The target is a GCN5-related N-acetyltransferase from Alphaproteobacteria.

Target sequence: MTVDRIEIELADARSPDLINLVTALDDFLNRVCGVERNHGSPIDRLAHDDTQMFIARIAGQAVGCAGLQVFEDGTGEVKRMYVVTEVRTTGIGSRLLARVVEAALTAKLSVLRLETTEFLPDAQRLYRANGFVPCPAYGPYVANPINLYFERWLMR

Starting minibinder: QAKIEMAKKFLEFVKEQGYPEFEFEFDEDDPDVLEKFLMKLSKYLDKEEEKEAKGEKKPEPGKLSAKQIRQQLRNFASHALALYQ

In silico complex, binder last:
Amino acid sequence: MTVDRIEIELADARSPDLINLVTALDDFLNRVCGVERNHGSPIDRLAHDDTQMFIARIAGQAVGCAGLQVFEDGTGEVKRMYVVTEVRTTGIGSRLLARVVEAALTAKLSVLRLETTEFLPDAQRLYRANGFVPCPAYGPYVANPINLYFERWLMR
Amino acid sequence: QAKIEMAKKFLEFVKEQGYPEFEFEFDEDDPDVLEKFLMKLSKYLDKEEEKEAKGEKKPEPGKLSAKQIRQQLRNFASHALALYQ
Repeated sequence: MTVDRIEIELADARSPDLINLVTALDDFLNRVCGVERNHGSPIDRLAHDDTQMFIARIAGQAVGCAGLQVFEDGTGEVKRMYVVTEVRTTGIGSRLLARVVEAALTAKLSVLRLETTEFLPDAQRLYRANGFVPCPAYGPYVANPINLYFERWLMR
Repeated sequence: QAKIEMAKKFLEFVKEQGYPEFEFEFDEDDPDVLEKFLMKLSKYLDKEEEKEAKGEKKPEPGKLSAKQIRQQLRNFASHALALYQ
């Protein structure tokens, strides 16, 4: 598996594999954490939020994804960063993140930001290795002891 | 194991935001303990959101509302628990 071709490609928001990844997680969260304040289906939100999704495949099998959401103020956010457990040590996360950065540069965004947690040290290591540095909570986020925020400035 | 410690920290965070009445005992031998925690806290937040909507309770300045805590709960569950791994 780890020696096979790894393909990272822009995903259609209606891609069955992307839908399965996103829908299964959202359905679980709705069941156990409450359905309150879903603002439409996850698929509709991906299609209408100026979000570009990228999917990673090994031998045709979807093993991860990451997205770029673009805001009107010229900033961006990394969304839906996920790699299945079996392949997390294969560099796929770094390749997905690099693809999102490339898309942000192409869109001429000033900064790319993301939210993560102190309990995911592998993710923090990934972000730091890709030029992200810690930053304060941004946009609608409120500071709390569990969440961490990172940013990478893209323009001078 | 690490996931249970994250959930305990989240519980402490909830209490610090002005919701000390919620209690949960983490049985480390229960394979469903984290899901039970999420569901029980979600039901507690339903009641607190109703109190806040009626004006019977207000978040302290600089603290999160029950609705904001639910948003953090969903974020916590999606990041920390890796429930589909």

Nothing here is measured: every structure and every effect on binding is a model's prediction.

What's the likely effect of isoleucine in place of the binder's Leu83?

Prediction: Likely no real change. This loop leucine has no steady target contact, and isoleucine only grazes the target's Tyr82. The starting design stays.

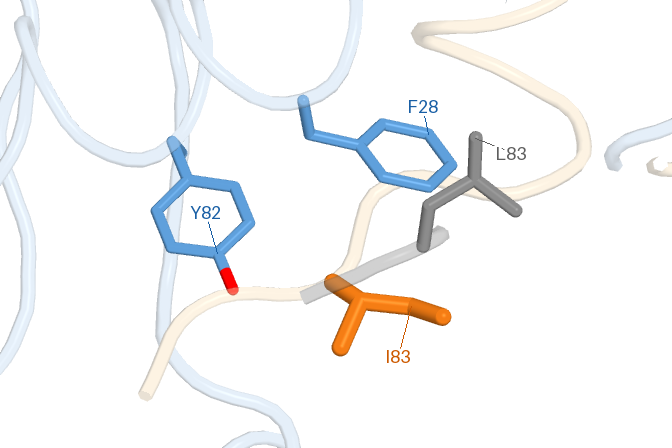
Isoleucine (orange) in place of Leu83 (gray), with target residues Phe28 and Tyr82 in blue. Here and below, any dashes link polar atoms that lie close in one sampled model; the text goes by what most predictions agree on, which may be fewer bonds.

Do valine in place of Leu38, isoleucine in place of Ser42 and tryptophan in place of Tyr84 improve, impair or maintain binding?

Prediction: They likely impair it. In helix 2, Leu38 rests against the target's Val32 and Cys33, while Ser42 hydrogen-bonds to that cysteine's backbone. Tyr84 has no steady contact. Isoleucine lacks serine's hydroxyl, but the candidate cannot be placed confidently, so the cause stays open.

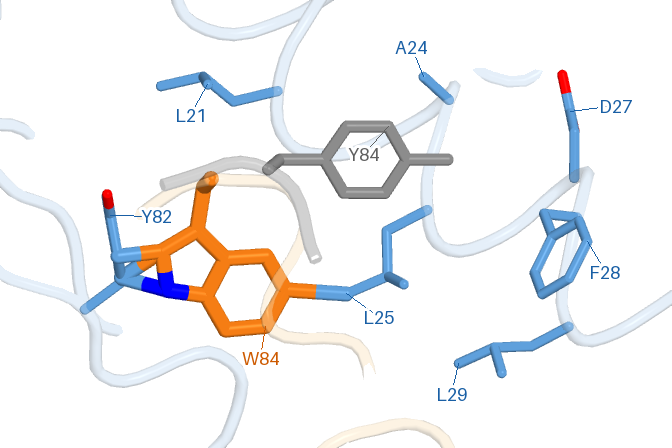
Tryptophan in place of Tyr84, with target residues Leu25, Phe28 and Tyr82.

Suppose leucine goes in place of Ser42, and tyrosine in place of both Arg74 and Leu83. What happens?

Prediction: Binding decreases, and no reliable complex emerges. From helix 3, Arg74 hydrogen-bonds to the target's Asn30 and the backbone of its Leu29 and Gly34. Tyrosine probably cannot reproduce that network, though the other mutations may also contribute.

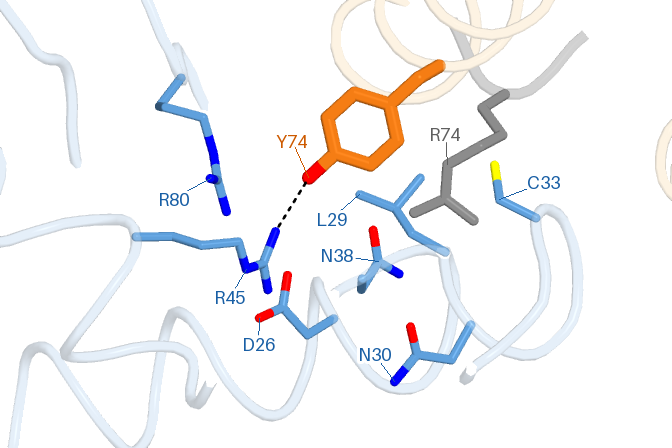
Tyrosine in place of Arg74, with target residues Asp26, Leu29 and Asn30.

Is a candidate with leucine in place of Glu35, tryptophan in place of Leu38 and isoleucine in place of Arg74 a gain or a loss?

Prediction: Seemingly a loss, with the new contacts uncertain. Glu35 and Leu38 both lie against the target's Val32. Tryptophan may crowd that patch, and isoleucine cannot supply arginine's side-chain hydrogen bonds.

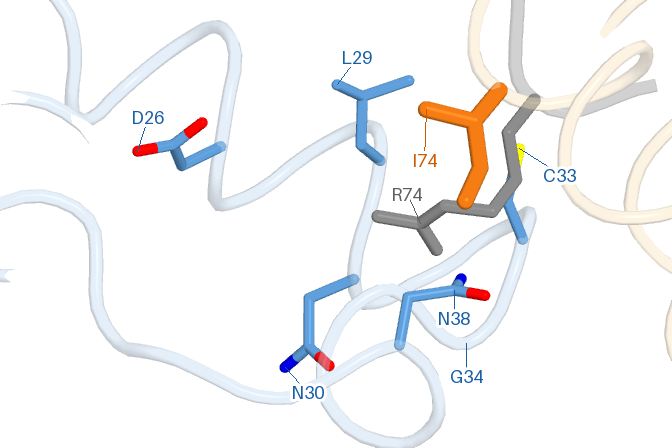
Isoleucine in place of Arg74, with target residues Leu29, Asn30 and Gly34.

Are tryptophan in place of Phe13 and serine in place of Leu38 likely to strengthen binding?

Prediction: Yes, likely. In helix 1, tryptophan keeps phenylalanine's contacts with the target's Asn144 and Pro145, perhaps covering them better with its broader ring. Serine gives up most of leucine's packing on the target's Val32 and Cys33. Neither mutation is tested alone, and both carry forward in the best design so far.

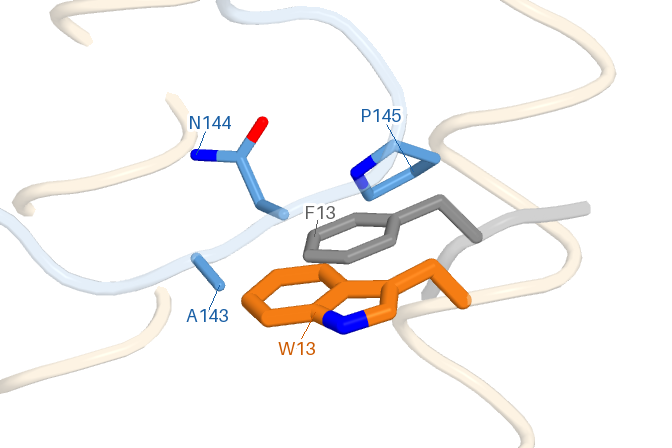
Tryptophan in place of Phe13, with target residues Ala143, Asn144 and Pro145.

Should aspartate in place of Glu35 be avoided?

Prediction: Yes, binding drops. In the best design so far, Glu35 forms a salt bridge with the target's Arg31 and leans on its Val32. Aspartate, one carbon shorter, meets the target's Phe28 instead. The binder shifts, and its Ser42 and Arg70 lose their hydrogen bonds to the target's Cys33 backbone. Since the charge is unchanged, reach appears to matter.

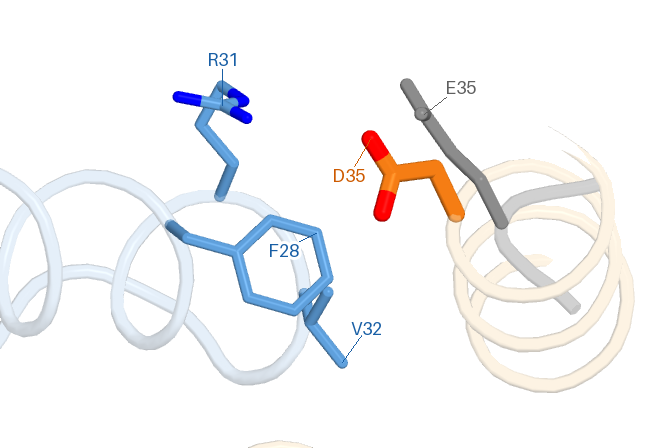
Aspartate in place of Glu35, with target residues Phe28, Arg31 and Val32.

What's the likely effect of methionine in place of Glu35 and arginine in place of Gln72?

Prediction: Likely a loss in binding. Methionine still touches the target's Val32 but cannot form the salt bridge. Arginine trades a hydrogen bond with the target's Asn144 for packing against its Ile146. The binder shifts, and His79 loses its hydrogen bond to the target's Glu115. Either mutation could be responsible.

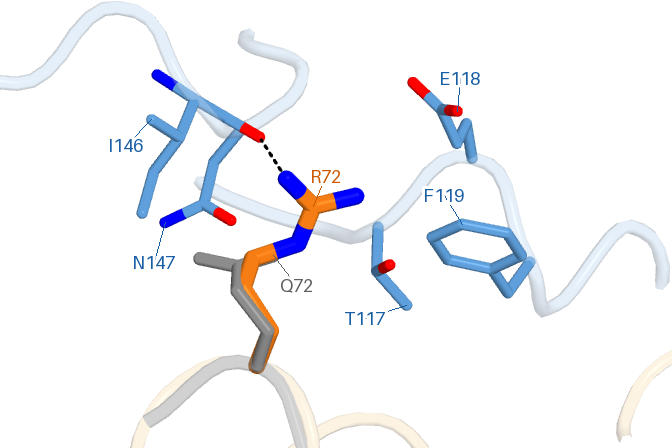
Arginine in place of Gln72, with the old binder laid onto the new pose, beside target residues Phe119, Ile146 and Asn147.

Do valine in place of Met6, lysine in place of Ser38 and leucine in place of Arg70 improve, impair or maintain binding?

Prediction: They likely impair it severely, leaving no dependable pose. Met6 nestles against the target's Phe119 and Ile146, Ser38 hardly makes contact, and Arg70 hydrogen-bonds to the target's Cys33 backbone. Losing that bond, adding a long lysine or putting branched valine in a helix could each hurt.

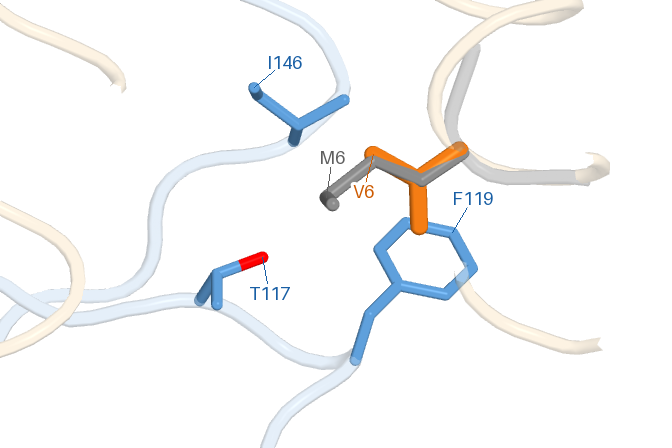
Valine in place of Met6, laid onto the earlier design's pose, with target residues Thr117, Phe119 and Ile146.

What happens with aspartate in place of Glu5, glutamine in place of Arg74 and isoleucine in place of Asn75?

Prediction: Binding decreases. Glutamine touches the target's Cys33 but lacks Arg74's hydrogen bonds and its salt bridge to the target's Glu36. Isoleucine swaps a hydrogen bond with the target's Asn147 for contact with its Tyr141. Position 5, previously free, just brushes the target's Phe119. The new packing apparently cannot repay the lost polar contacts.

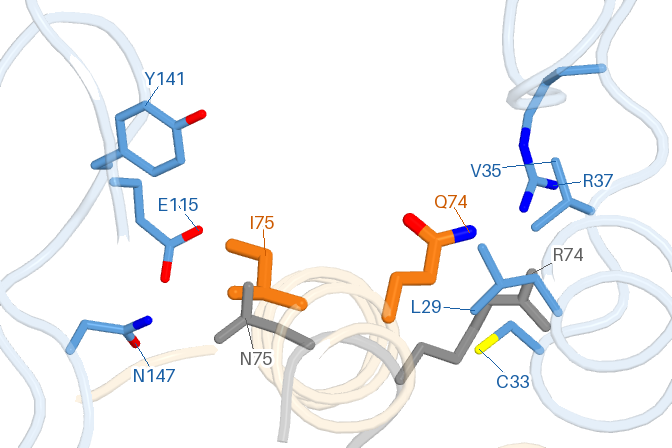
Glutamine in place of Arg74 and isoleucine in place of Asn75, with target residues Cys33, Tyr141 and Asn147.

Is histidine in place of Glu5, together with proline in place of Glu35, a gain or a loss?

Prediction: Seemingly a loss, and the binder's placement is uncertain. Glu5 has no steady contact, so suspicion falls on proline, which cannot form a salt bridge with the target's Arg31 and may distort helix 2.

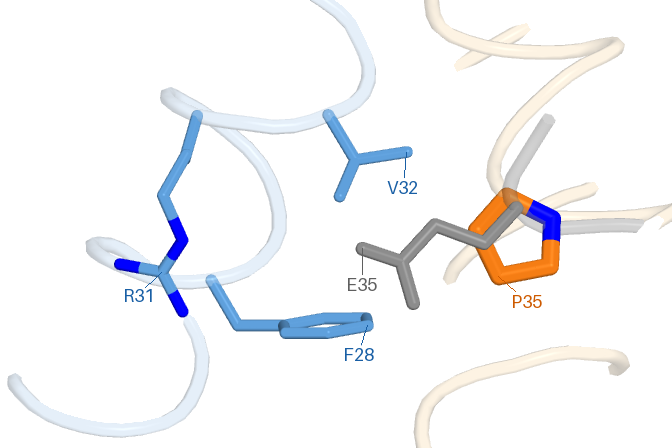
Proline in place of Glu35, with target residues Phe28, Arg31 and Val32.

Is tyrosine in place of Leu73 likely to strengthen binding?

Prediction: No, it probably weakens it greatly. Leu73, in helix 3, sits against the target's Cys33. A bulky ring with a polar tip may not fit there, though there is no trustworthy pose to confirm this.

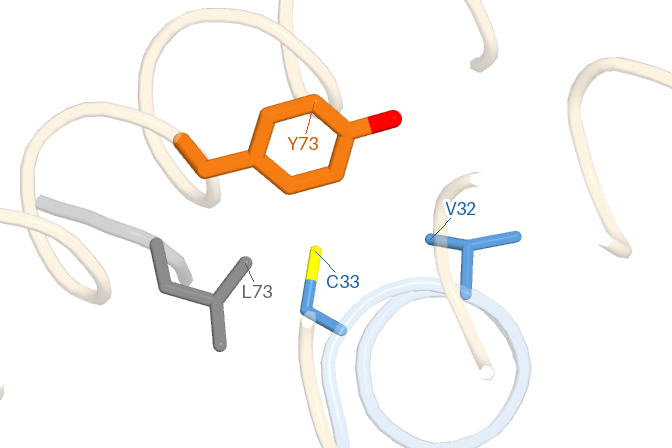
Tyrosine in place of Leu73, with target residues Val32 and Cys33.

Should isoleucine in place of Phe76 be avoided?

Prediction: Yes, binding drops, and the model settles on no clear arrangement. Phe76, also in helix 3, presses against the target's Ile146. Isoleucine is hydrophobic too, which suggests that the ring's size or flat shape matters.

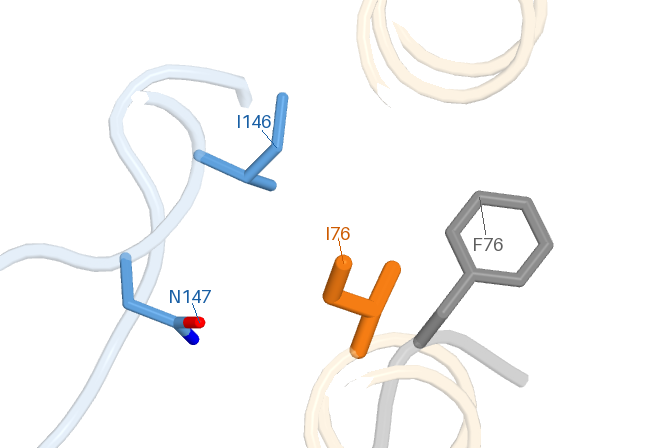
Isoleucine in place of Phe76, with target residues Ile146 and Asn147.

What's the likely effect of glycine in place of Leu83?

Prediction: Likely a gain in binding. Like isoleucine earlier, glycine only skims the target's Tyr82, so that contact does not explain it. Elsewhere, Arg74 gains packing on the target's Cys33, and Ala82 on the target's Leu29. A more flexible tail may let nearby residues settle. Gly83 joins the best design so far.

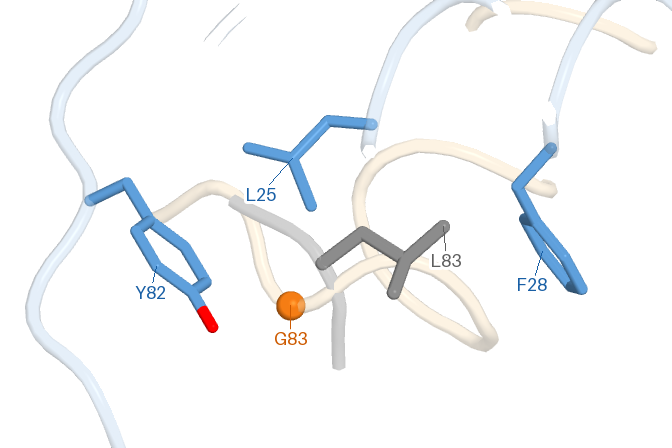
Glycine in place of Leu83, with target residues Leu25, Phe28 and Tyr82.

Do alanine in place of Met6, tryptophan in place of Phe10 and lysine in place of His79 improve, impair or maintain binding?

Prediction: They likely improve it greatly. Lysine replaces histidine's hydrogen bond to the target's Glu115 with a salt bridge, and its long chain adds contact with the target's Phe119. Tryptophan stays on the target's Ile146 and reaches its Asn144. Alanine keeps methionine's partners and adds the target's Glu118, with which the binder's Lys9 regains a salt bridge. Charge pairing and closer packing plausibly both help, but no mutation can be credited alone. All three carry forward.

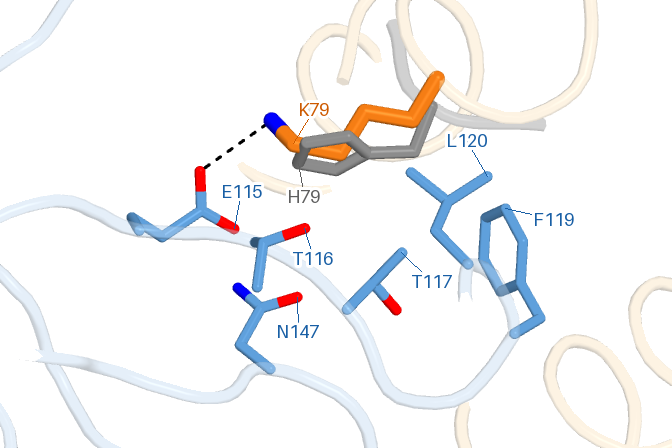
Lysine in place of His79, with target residues Glu115, Thr117 and Phe119.

Suppose threonine goes in place of Ala6. What happens?

Prediction: Binding decreases sharply. Alanine touches the target's Glu118, Phe119 and Ile146, while threonine keeps only Ile146. Trp10 and Gln72 also lose packing on the target's Asn144, and Phe76 on the target's Phe119. Since the larger methionine fits here in earlier designs, the trouble may be branching next to the backbone, which valine shares.

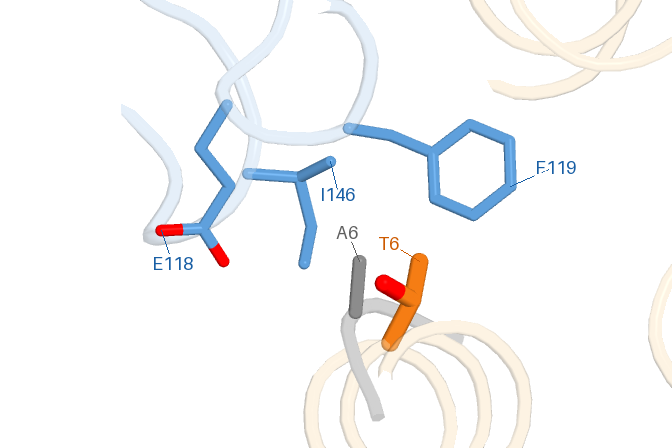
Threonine in place of Ala6, with target residues Glu118, Phe119 and Ile146.

The best design overall carries Ala6, Trp10, Trp13, Ser38, Lys79 and Gly83. It is predicted to bind far better than the start, with a confidently modelled interface.

Final sequence: QAKIEAAKKWLEWVKEQGYPEFEFEFDEDDPDVLEKFSMKLSKYLDKEEEKEAKGEKKPEPGKLSAKQIRQQLRNFASKALAGYQ

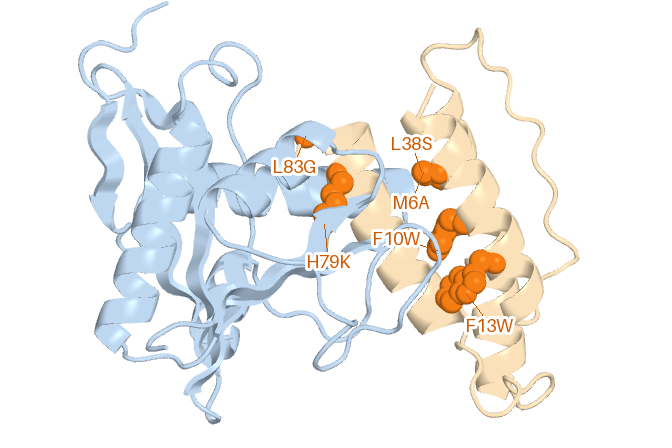
The final complex, with the target pale blue, the binder pale orange and side chains that differ from the start as orange spheres.

So what does this target want? On helix 1, the predictions favor alanine at position 6, against the target's Phe119, and broad aromatic rings at 10 and 13, over the target's loop from Asn144 to Ile146. Lysine at 9 complements the target's Glu118.

Around the target's Arg31 to Cys33, they favor glutamate at binder position 35, hydrogen-bond donors at 42 and 70, and leucine at 73. Further along helix 3, they favor phenylalanine at 76 and positive charges facing acidic partners: Arg74 for the target's Asp26 and Glu36, and Lys79 for the target's Glu115. Glycine suits the tail at 83.

The clearest predicted liabilities are threonine at 6, aspartate at 35, tyrosine at 73 and isoleucine at 76. Replacing Arg74 also looks costly, though that evidence comes only from combined mutations.